Side-chain replacements in an antibody Fv against a FeoA-like protein

The binder covered a surface of loops and adjoining helices on the ferrous iron transporter FeoA-like domain-containing protein of Kandleria vitulina, where exposed hydrophobic side chains lay beside several lysines.

Target sequence: MNMMPINLCHENEVVTVRKIKGKDLIRNHLNELGFVEGSTVKVVSKSGNSVILQVKESRVALDATMAKRVLV

Starting Fv: VH: QVQLQESGPGLVKPSETLSLTCTVSGGSILTRSSALGWIRQPPGKGLEWIGSIYATGIKSYNPSLKSRVTISVDTSKNQFSLKMNSMTAADTAVYYCARLEYIVDDDDDSDNGYAIDYWGQGTLVTVSS VL: QSALTQPPSVSGAPGQRVAISCTGSSADVENLDDIHWYQQLPRTAPKLLIYGGNKRASGVPDRFSGSQSGTSASLVITGLQPEDEADYFCQSYDSNNFILVFGTGTKVTVL

Co-folded model of the target and the binder:
Amino acid sequence: MNMMPINLCHENEVVTVRKIKGKDLIRNHLNELGFVEGSTVKVVSKSGNSVILQVKESRVALDATMAKRVLV
Amino acid sequence: QVQLQESGPGLVKPSETLSLTCTVSGGSILTRSSALGWIRQPPGKGLEWIGSIYATGIKSYNPSLKSRVTISVDTSKNQFSLKMNSMTAADTAVYYCARLEYIVDDDDDSDNGYAIDYWGQGTLVTVSS
Amino acid sequence: QSALTQPPSVSGAPGQRVAISCTGSSADVENLDDIHWYQQLPRTAPKLLIYGGNKRASGVPDRFSGSQSGTSASLVITGLQPEDEADYFCQSYDSNNFILVFGTGTKVTVL
């Protein structure tokens, strides 16, 4: 599949989560924050190594080590 | 089946600007998972990444070269280019264009990352008066 | 300086086993993705040999294998043949800074 990590998206892009990398605690944590396959996510802003993402009604900050696990 | 071919002058005078073009054939120039890059190799030395451009339009450059490098893409011609200002003898190298692919495999625990799945033949650029 | 260090050269007789290490040496090495390997035959462009640490690219013989653990990776050639004489480079990707990182390169000589 043609996927890339979400931290390569521009600010204000709207993308769909296609895969969450990782097992167990990491994947469950991202799922609990709203990052599941099929979710729509907006890249609100990027600051340093972090991205601020809009998932439904919440804004979530992910550092690059977590953001790279969200494939879009 | 994808092929990349560099084109441009083989000789550049000191302080002038290098301009190279890479033509991509046998496939689309940019897909969501791909990126386009430039890499150079001084004679008898190792590989140095110059910069990349991604399908989203994001560009990334080697910090040591960033101030004098520009990469651009023309999707209508299946081409991308490198401009490098202020050339010196230290910039004499074989220049490669490359296509990068974000590797995603069946192992969900894999960290994957970009690899270079296609390289151009390389073109020698000599900086000499 | 490269963040990935390889030995400058290794050698072996035909039929022998050689191994090439690729080691990250900085605090930022934890940000690097999987290691890929390239073979560069004399006066040619590099070509992808091993990707994802341990997967062979199309057409690559079984005698080439890769592994990785922590900050280190290894390329092993068993049954060394004269045509394996080449330069070998490891490569990773820093997904935090969007930087492609090459190893210092290893010349393999077949005695």

Numbering ran sequentially along each chain, without an antibody numbering scheme. At the start, hydrophobic residues from both antibody chains surrounded target Leu8, while the acidic CDR-H3 loop followed target Lys19 to Lys23. All structures and changes in binding were computed, and none was measured.

1. Heavy-chain serine 33 to threonine was paired with light-chain tyrosine 93 to histidine. The serine had hydrogen-bonded to target Asn2 and touched Met3; the tyrosine had grazed target Leu8. The predicted outcome for target engagement was a loss, so the starting design remained the baseline. Threonine met target Asn2 and Met4 without that hydrogen bond, and histidine made no stable contact. Either change could have been responsible.

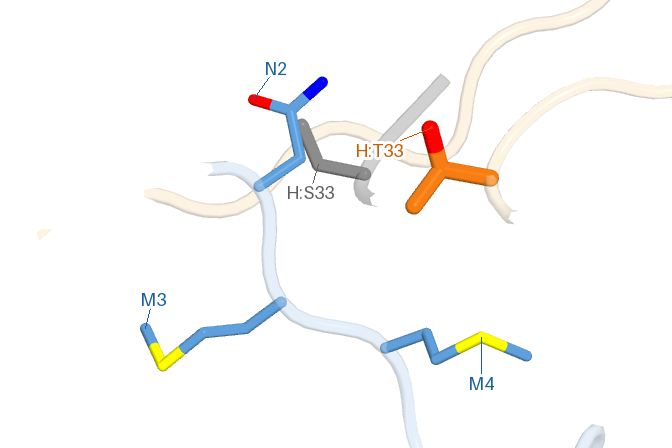
Heavy-chain serine 33 (gray) to threonine (orange), with target Asn2, Met3 and Met4 in blue. These views use one predicted model apiece and draw its polar contacts as dashes; some don't hold up in repeat predictions, and the text doesn't count them.

2. Heavy-chain tyrosine 102 to leucine accompanied light-chain serine 95 to alanine. The tyrosine had rested against target Pro5 and Leu71 and hydrogen-bonded to Lys21; the serine had contacted target Asn7 and Lys68. After these replacements, the Fv was predicted to bind tighter and became the baseline. Leucine only brushed target Met3, Met4, Pro5 and Leu71, while alanine retained the Lys68 contact. These sparser contacts did not explain the gain.

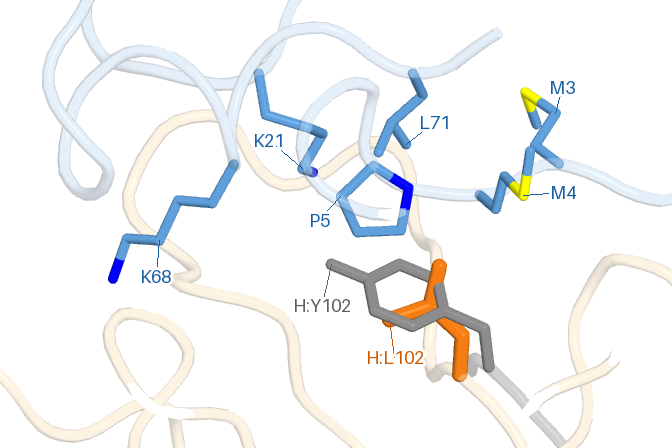
Heavy-chain tyrosine 102 to leucine, with target Pro5, Lys21 and Leu71.

3. Heavy-chain aspartate 107 to glutamate altered a residue whose backbone had hydrogen-bonded to target Lys21. The replacement counted as neutral for modelled binding and was not kept. Glutamate made no lasting contact, suggesting that the bond contributed little.

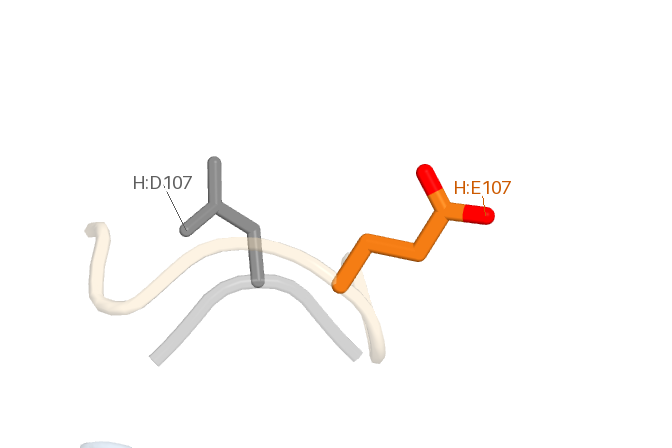
Heavy-chain aspartate 107 to glutamate, with no target residue near enough to draw.

4. Heavy-chain threonine 56 to serine came with light-chain phenylalanine 98 to leucine. The threonine had touched target Met4 and hydrogen-bonded to Leu8 and His10; the phenylalanine had covered target Asn7 and Leu8. Introduced into the baseline, the pair left predicted binding about the same and was set aside. Serine preserved the bond to the target Leu8 backbone and leucine still touched that residue, which may have sufficed.

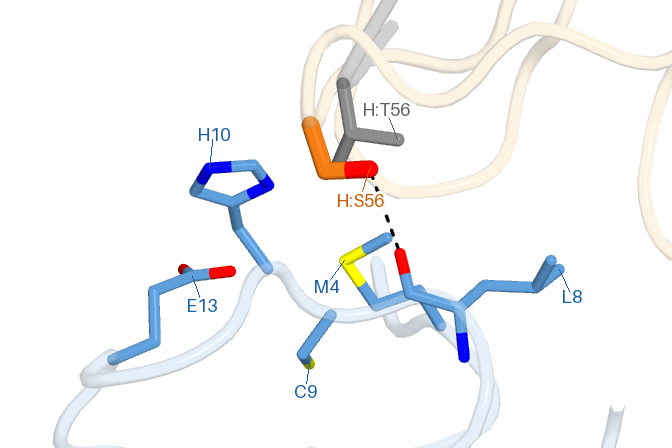
Heavy-chain threonine 56 to serine, with target Met4, Leu8, Cys9 and His10.

5. This mutant combined heavy-chain arginine 32 to glutamine and tyrosine 114 to tryptophan. The arginine had touched target Asn2 and Met4 and hydrogen-bonded to the Val72 backbone, close to the like-charged Arg18; the tyrosine had skimmed target Pro5 and Leu8. The computed outcome was a loss of binding, and both were discarded. Tryptophan reached target Met4 and Leu8, but glutamine held only Asn2. Arginine's contacts may have outweighed its charge repulsion, or the larger ring may have fitted poorly.

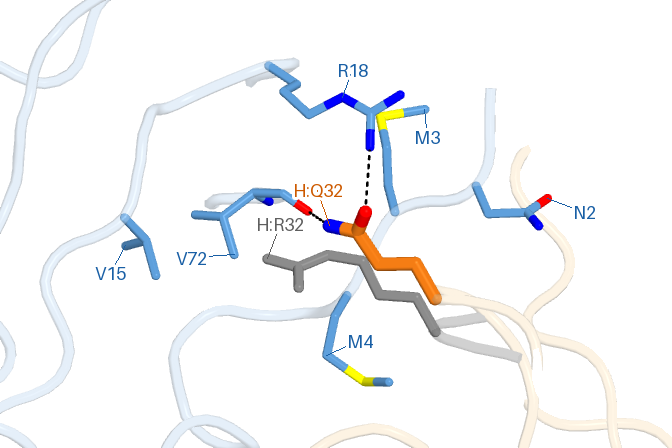
Heavy-chain arginine 32 to glutamine, with target Asn2, Met4, Arg18 and Val72.

6. Heavy-chain threonine 56 to histidine was joined by heavy-chain aspartate 109 to glutamate. The threonine had hydrogen-bonded to the target Leu8 backbone, and the aspartate had scarcely reached target Lys23. Afterwards, the Fv was expected to bind more loosely, and the baseline stood. Glutamate formed a salt bridge with target Lys23 and histidine bonded to target Glu13, but threonine's Leu8 bond and Met4 contact disappeared. A small hydroxyl side chain probably suited that spot better.

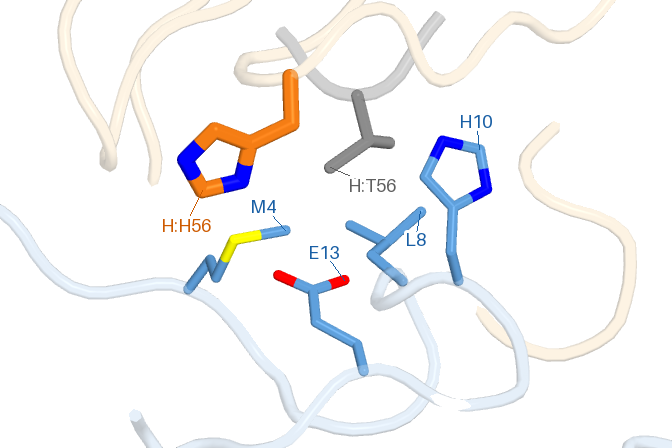
Heavy-chain threonine 56 to histidine, with target Met4, Leu8, His10 and Glu13.

7. Heavy-chain threonine 31 to glutamate and leucine 102 to asparagine altered light contacts with, respectively, target Asn2 and the patch around target Pro5 and Leu71. The pair amounted to a downgrade in predicted binding and was dropped. Glutamate hydrogen-bonded to Asn2, while asparagine grazed the same residues as leucine. Placing a polar amide against this hydrophobic patch was a plausible cost, though it was not tested alone.

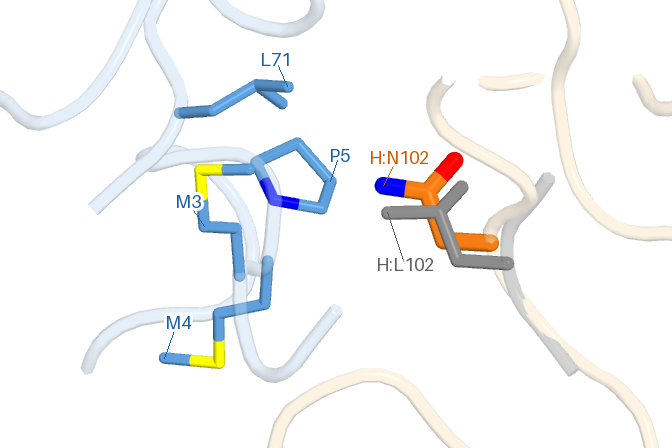
Heavy-chain leucine 102 to asparagine, with target Met3, Met4, Pro5 and Leu71.

8. Heavy-chain asparagine 112 to aspartate changed a residue lying against target Lys21. In this Fv, the replacement was neutral for computed binding and was not retained. A salt bridge to Lys21 formed, but the cost of stripping water from both charges may have cancelled its benefit.

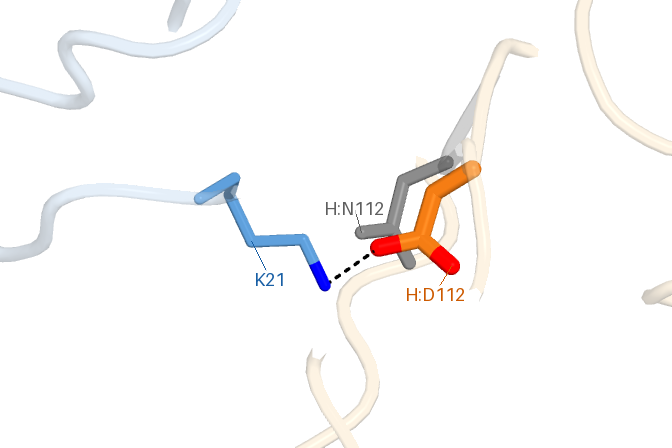
Heavy-chain asparagine 112 to aspartate, with target Lys21.

9. Heavy-chain asparagine 112 to proline changed the same neighbour of target Lys21. The predicted outcome for engagement was an improvement, and the mutant became the baseline. Proline lay against target Lys21 and Leu71. Heavy-chain Val104 also reached Lys21, and heavy-chain Asp111 took over a salt bridge to target Lys68 from light-chain Asp33. Unlike aspartate, proline offered a nonpolar ring and a restricted backbone, which may have settled the loop against the target.

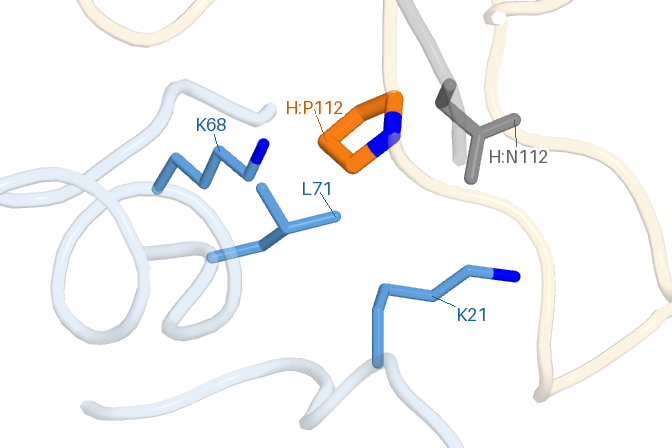
Heavy-chain asparagine 112 to proline, with target Lys21, Lys68 and Leu71.

10. Heavy-chain tyrosine 54 to valine was combined with light-chain asparagine 96 to glutamine. The tyrosine had leaned on target Leu8; the asparagine had touched target Ala64 and hydrogen-bonded to Asn49 and Lys68. After both replacements, the Fv was predicted to bind much as before, and neither was kept. Valine only grazed Leu8, and glutamine retained just the backbone bond to Asn49. A restored salt bridge between light-chain Asp33 and target Lys68 perhaps compensated.

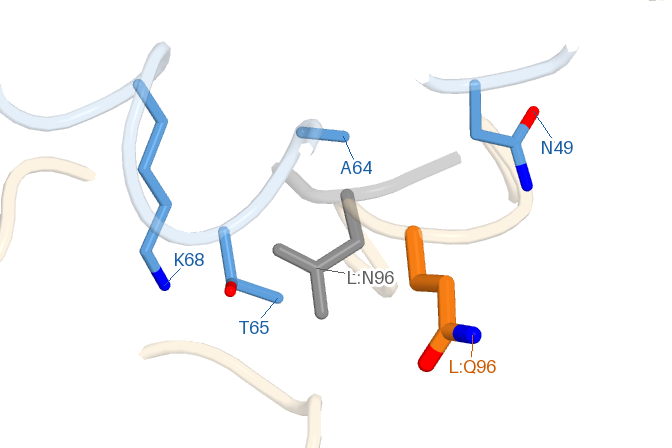
Light-chain asparagine 96 to glutamine, with target Asn49, Ala64, Thr65 and Lys68.

11. Heavy-chain aspartate 106 to asparagine accompanied light-chain asparagine 96 to arginine. The aspartate had lacked a stable partner, whereas the light-chain asparagine had engaged target Asn49, Ala64 and Lys68. The pair represented an upgrade to modelled binding and entered the baseline. Arginine rested on target Thr65, and heavy-chain Asn106 brushed target Lys21. Indirect gains may have mattered: the heavy-chain Asp108 backbone bonded to target Arg27, and light-chain Asp33 paired with target Lys68. Neither replacement could be credited alone.

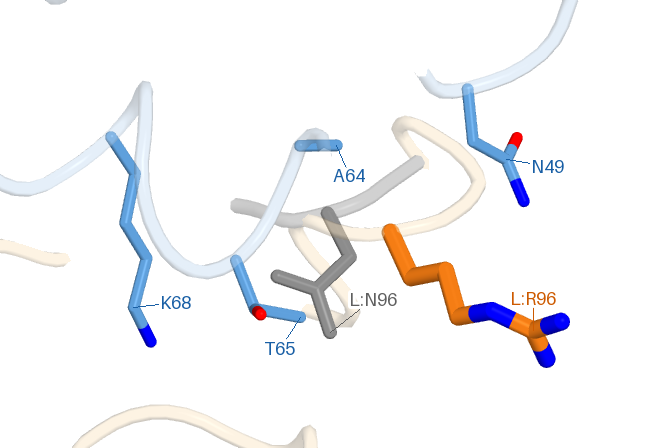
Light-chain asparagine 96 to arginine, with target Asn49, Ala64, Thr65 and Lys68.

12. Heavy-chain serine 28 to proline affected a residue without persistent target contact. Introduced into the baseline, it was neutral for predicted binding and was not adopted. Proline likewise found no partner, which probably explained the indifference.

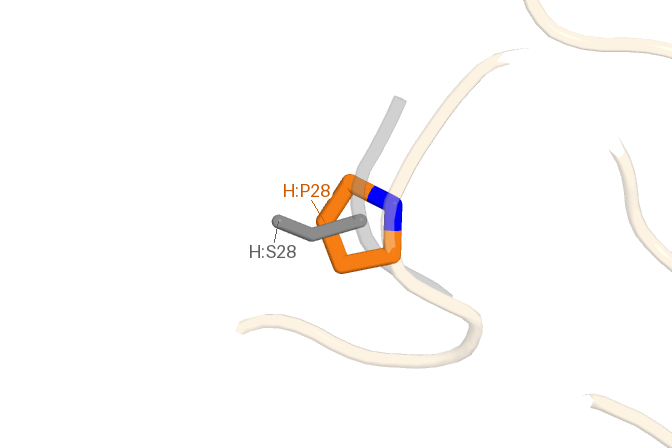
Heavy-chain serine 28 to proline, with no target residue near enough to draw.

13. Light-chain arginine 96 to glutamine replaced the side chain resting on target Thr65. The computed outcome for engagement was essentially no change, and arginine stayed. Glutamine hydrogen-bonded to target Thr65 and, through its backbone, to Asn49, suggesting that positive charge was dispensable here.

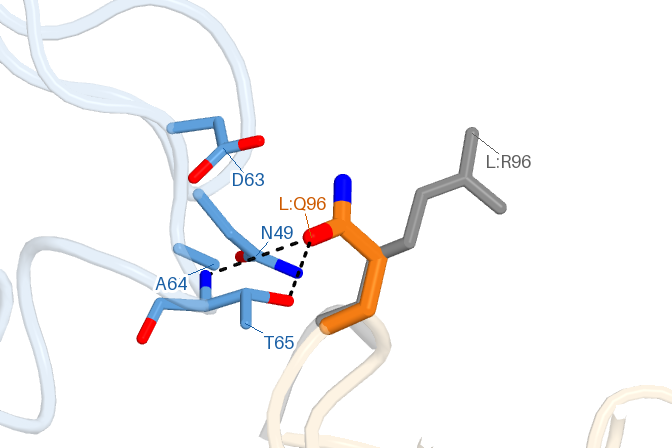
Light-chain arginine 96 to glutamine, with target Asn49, Asp63, Ala64 and Thr65.

14. Heavy-chain threonine 56 to serine was paired with light-chain arginine 96 to asparagine. The threonine had engaged target Met4, Leu8 and His10, and the arginine target Thr65. After these replacements, looser binding was predicted, and the baseline held. Serine kept the hydrogen bonds but lost the packing against Met4 and His10, while asparagine shifted to target Ala64 and Lys68. Because serine had been tolerated in mutant 4, asparagine seemed the likelier cause, although the backgrounds differed.

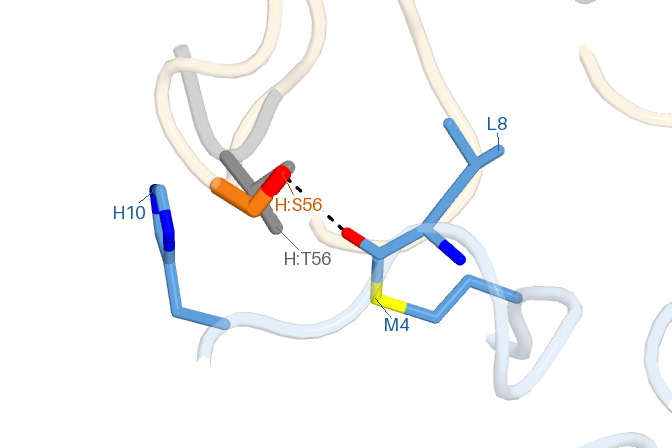
Heavy-chain threonine 56 to serine, with target Met4, Leu8 and His10.

15. Heavy-chain isoleucine 58 to arginine came with heavy-chain tyrosine 114 to phenylalanine. The isoleucine had pressed against target Leu8; the tyrosine had skimmed target Pro5 and Leu8. The pair amounted to a large downgrade in predicted binding and was rejected. Both new residues touched Leu8, but arginine also approached target Lys46. Repulsion and a charge placed in a hydrophobic cluster were likely causes, although loss of the tyrosine hydroxyl could have contributed.

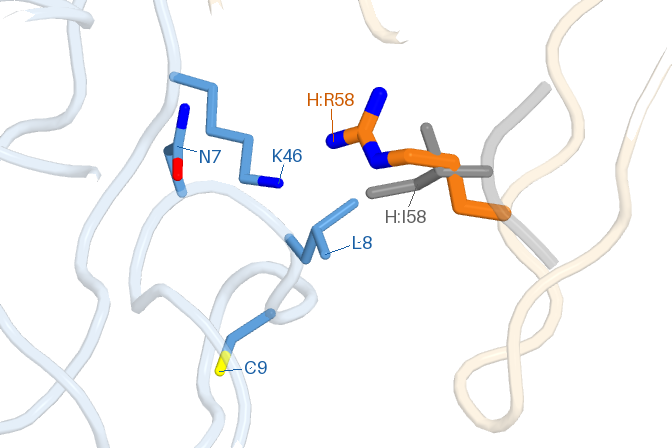
Heavy-chain isoleucine 58 to arginine, with target Asn7, Leu8, Cys9 and Lys46.

The best design was mutant 11, predicted to bind far better than the starting Fv. It carried heavy-chain Leu102, Asn106 and Pro112, and light-chain Ala95 and Arg96.

Final Fv: VH: QVQLQESGPGLVKPSETLSLTCTVSGGSILTRSSALGWIRQPPGKGLEWIGSIYATGIKSYNPSLKSRVTISVDTSKNQFSLKMNSMTAADTAVYYCARLELIVDNDDDSDPGYAIDYWGQGTLVTVSS VL: QSALTQPPSVSGAPGQRVAISCTGSSADVENLDDIHWYQQLPRTAPKLLIYGGNKRASGVPDRFSGSQSGTSASLVITGLQPEDEADYFCQSYDARNFILVFGTGTKVTVL

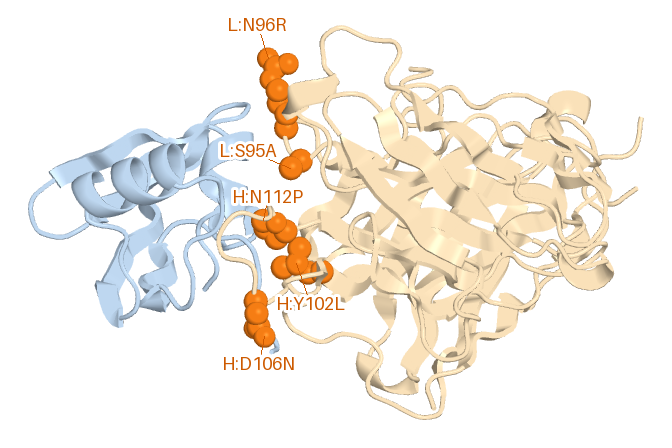
The final complex, with the target pale blue, the binder pale orange and the replaced side chains as orange spheres.

Overall, the predictions favored hydrophobic cover for target Leu8, notably from heavy-chain 58 and light-chain 98, with a small hydroxyl residue at heavy-chain 56 bonding to its backbone. They favored proline at heavy-chain 112, the only gain isolated to one replacement, and less certainly leucine at heavy-chain 102 and arginine at heavy-chain 32. Aspartates at heavy-chain 105, 109 and 111 and light-chain 33 complemented target Lys21, Arg27, Lys68 and Arg69, while arginine or glutamine suited light-chain 96 beside target Thr65. Paired replacements argued against positive charge near target Lys46, a bulky ring at heavy-chain 56 and a polar amide at heavy-chain 102. An added salt bridge was not by itself enough to improve predicted binding.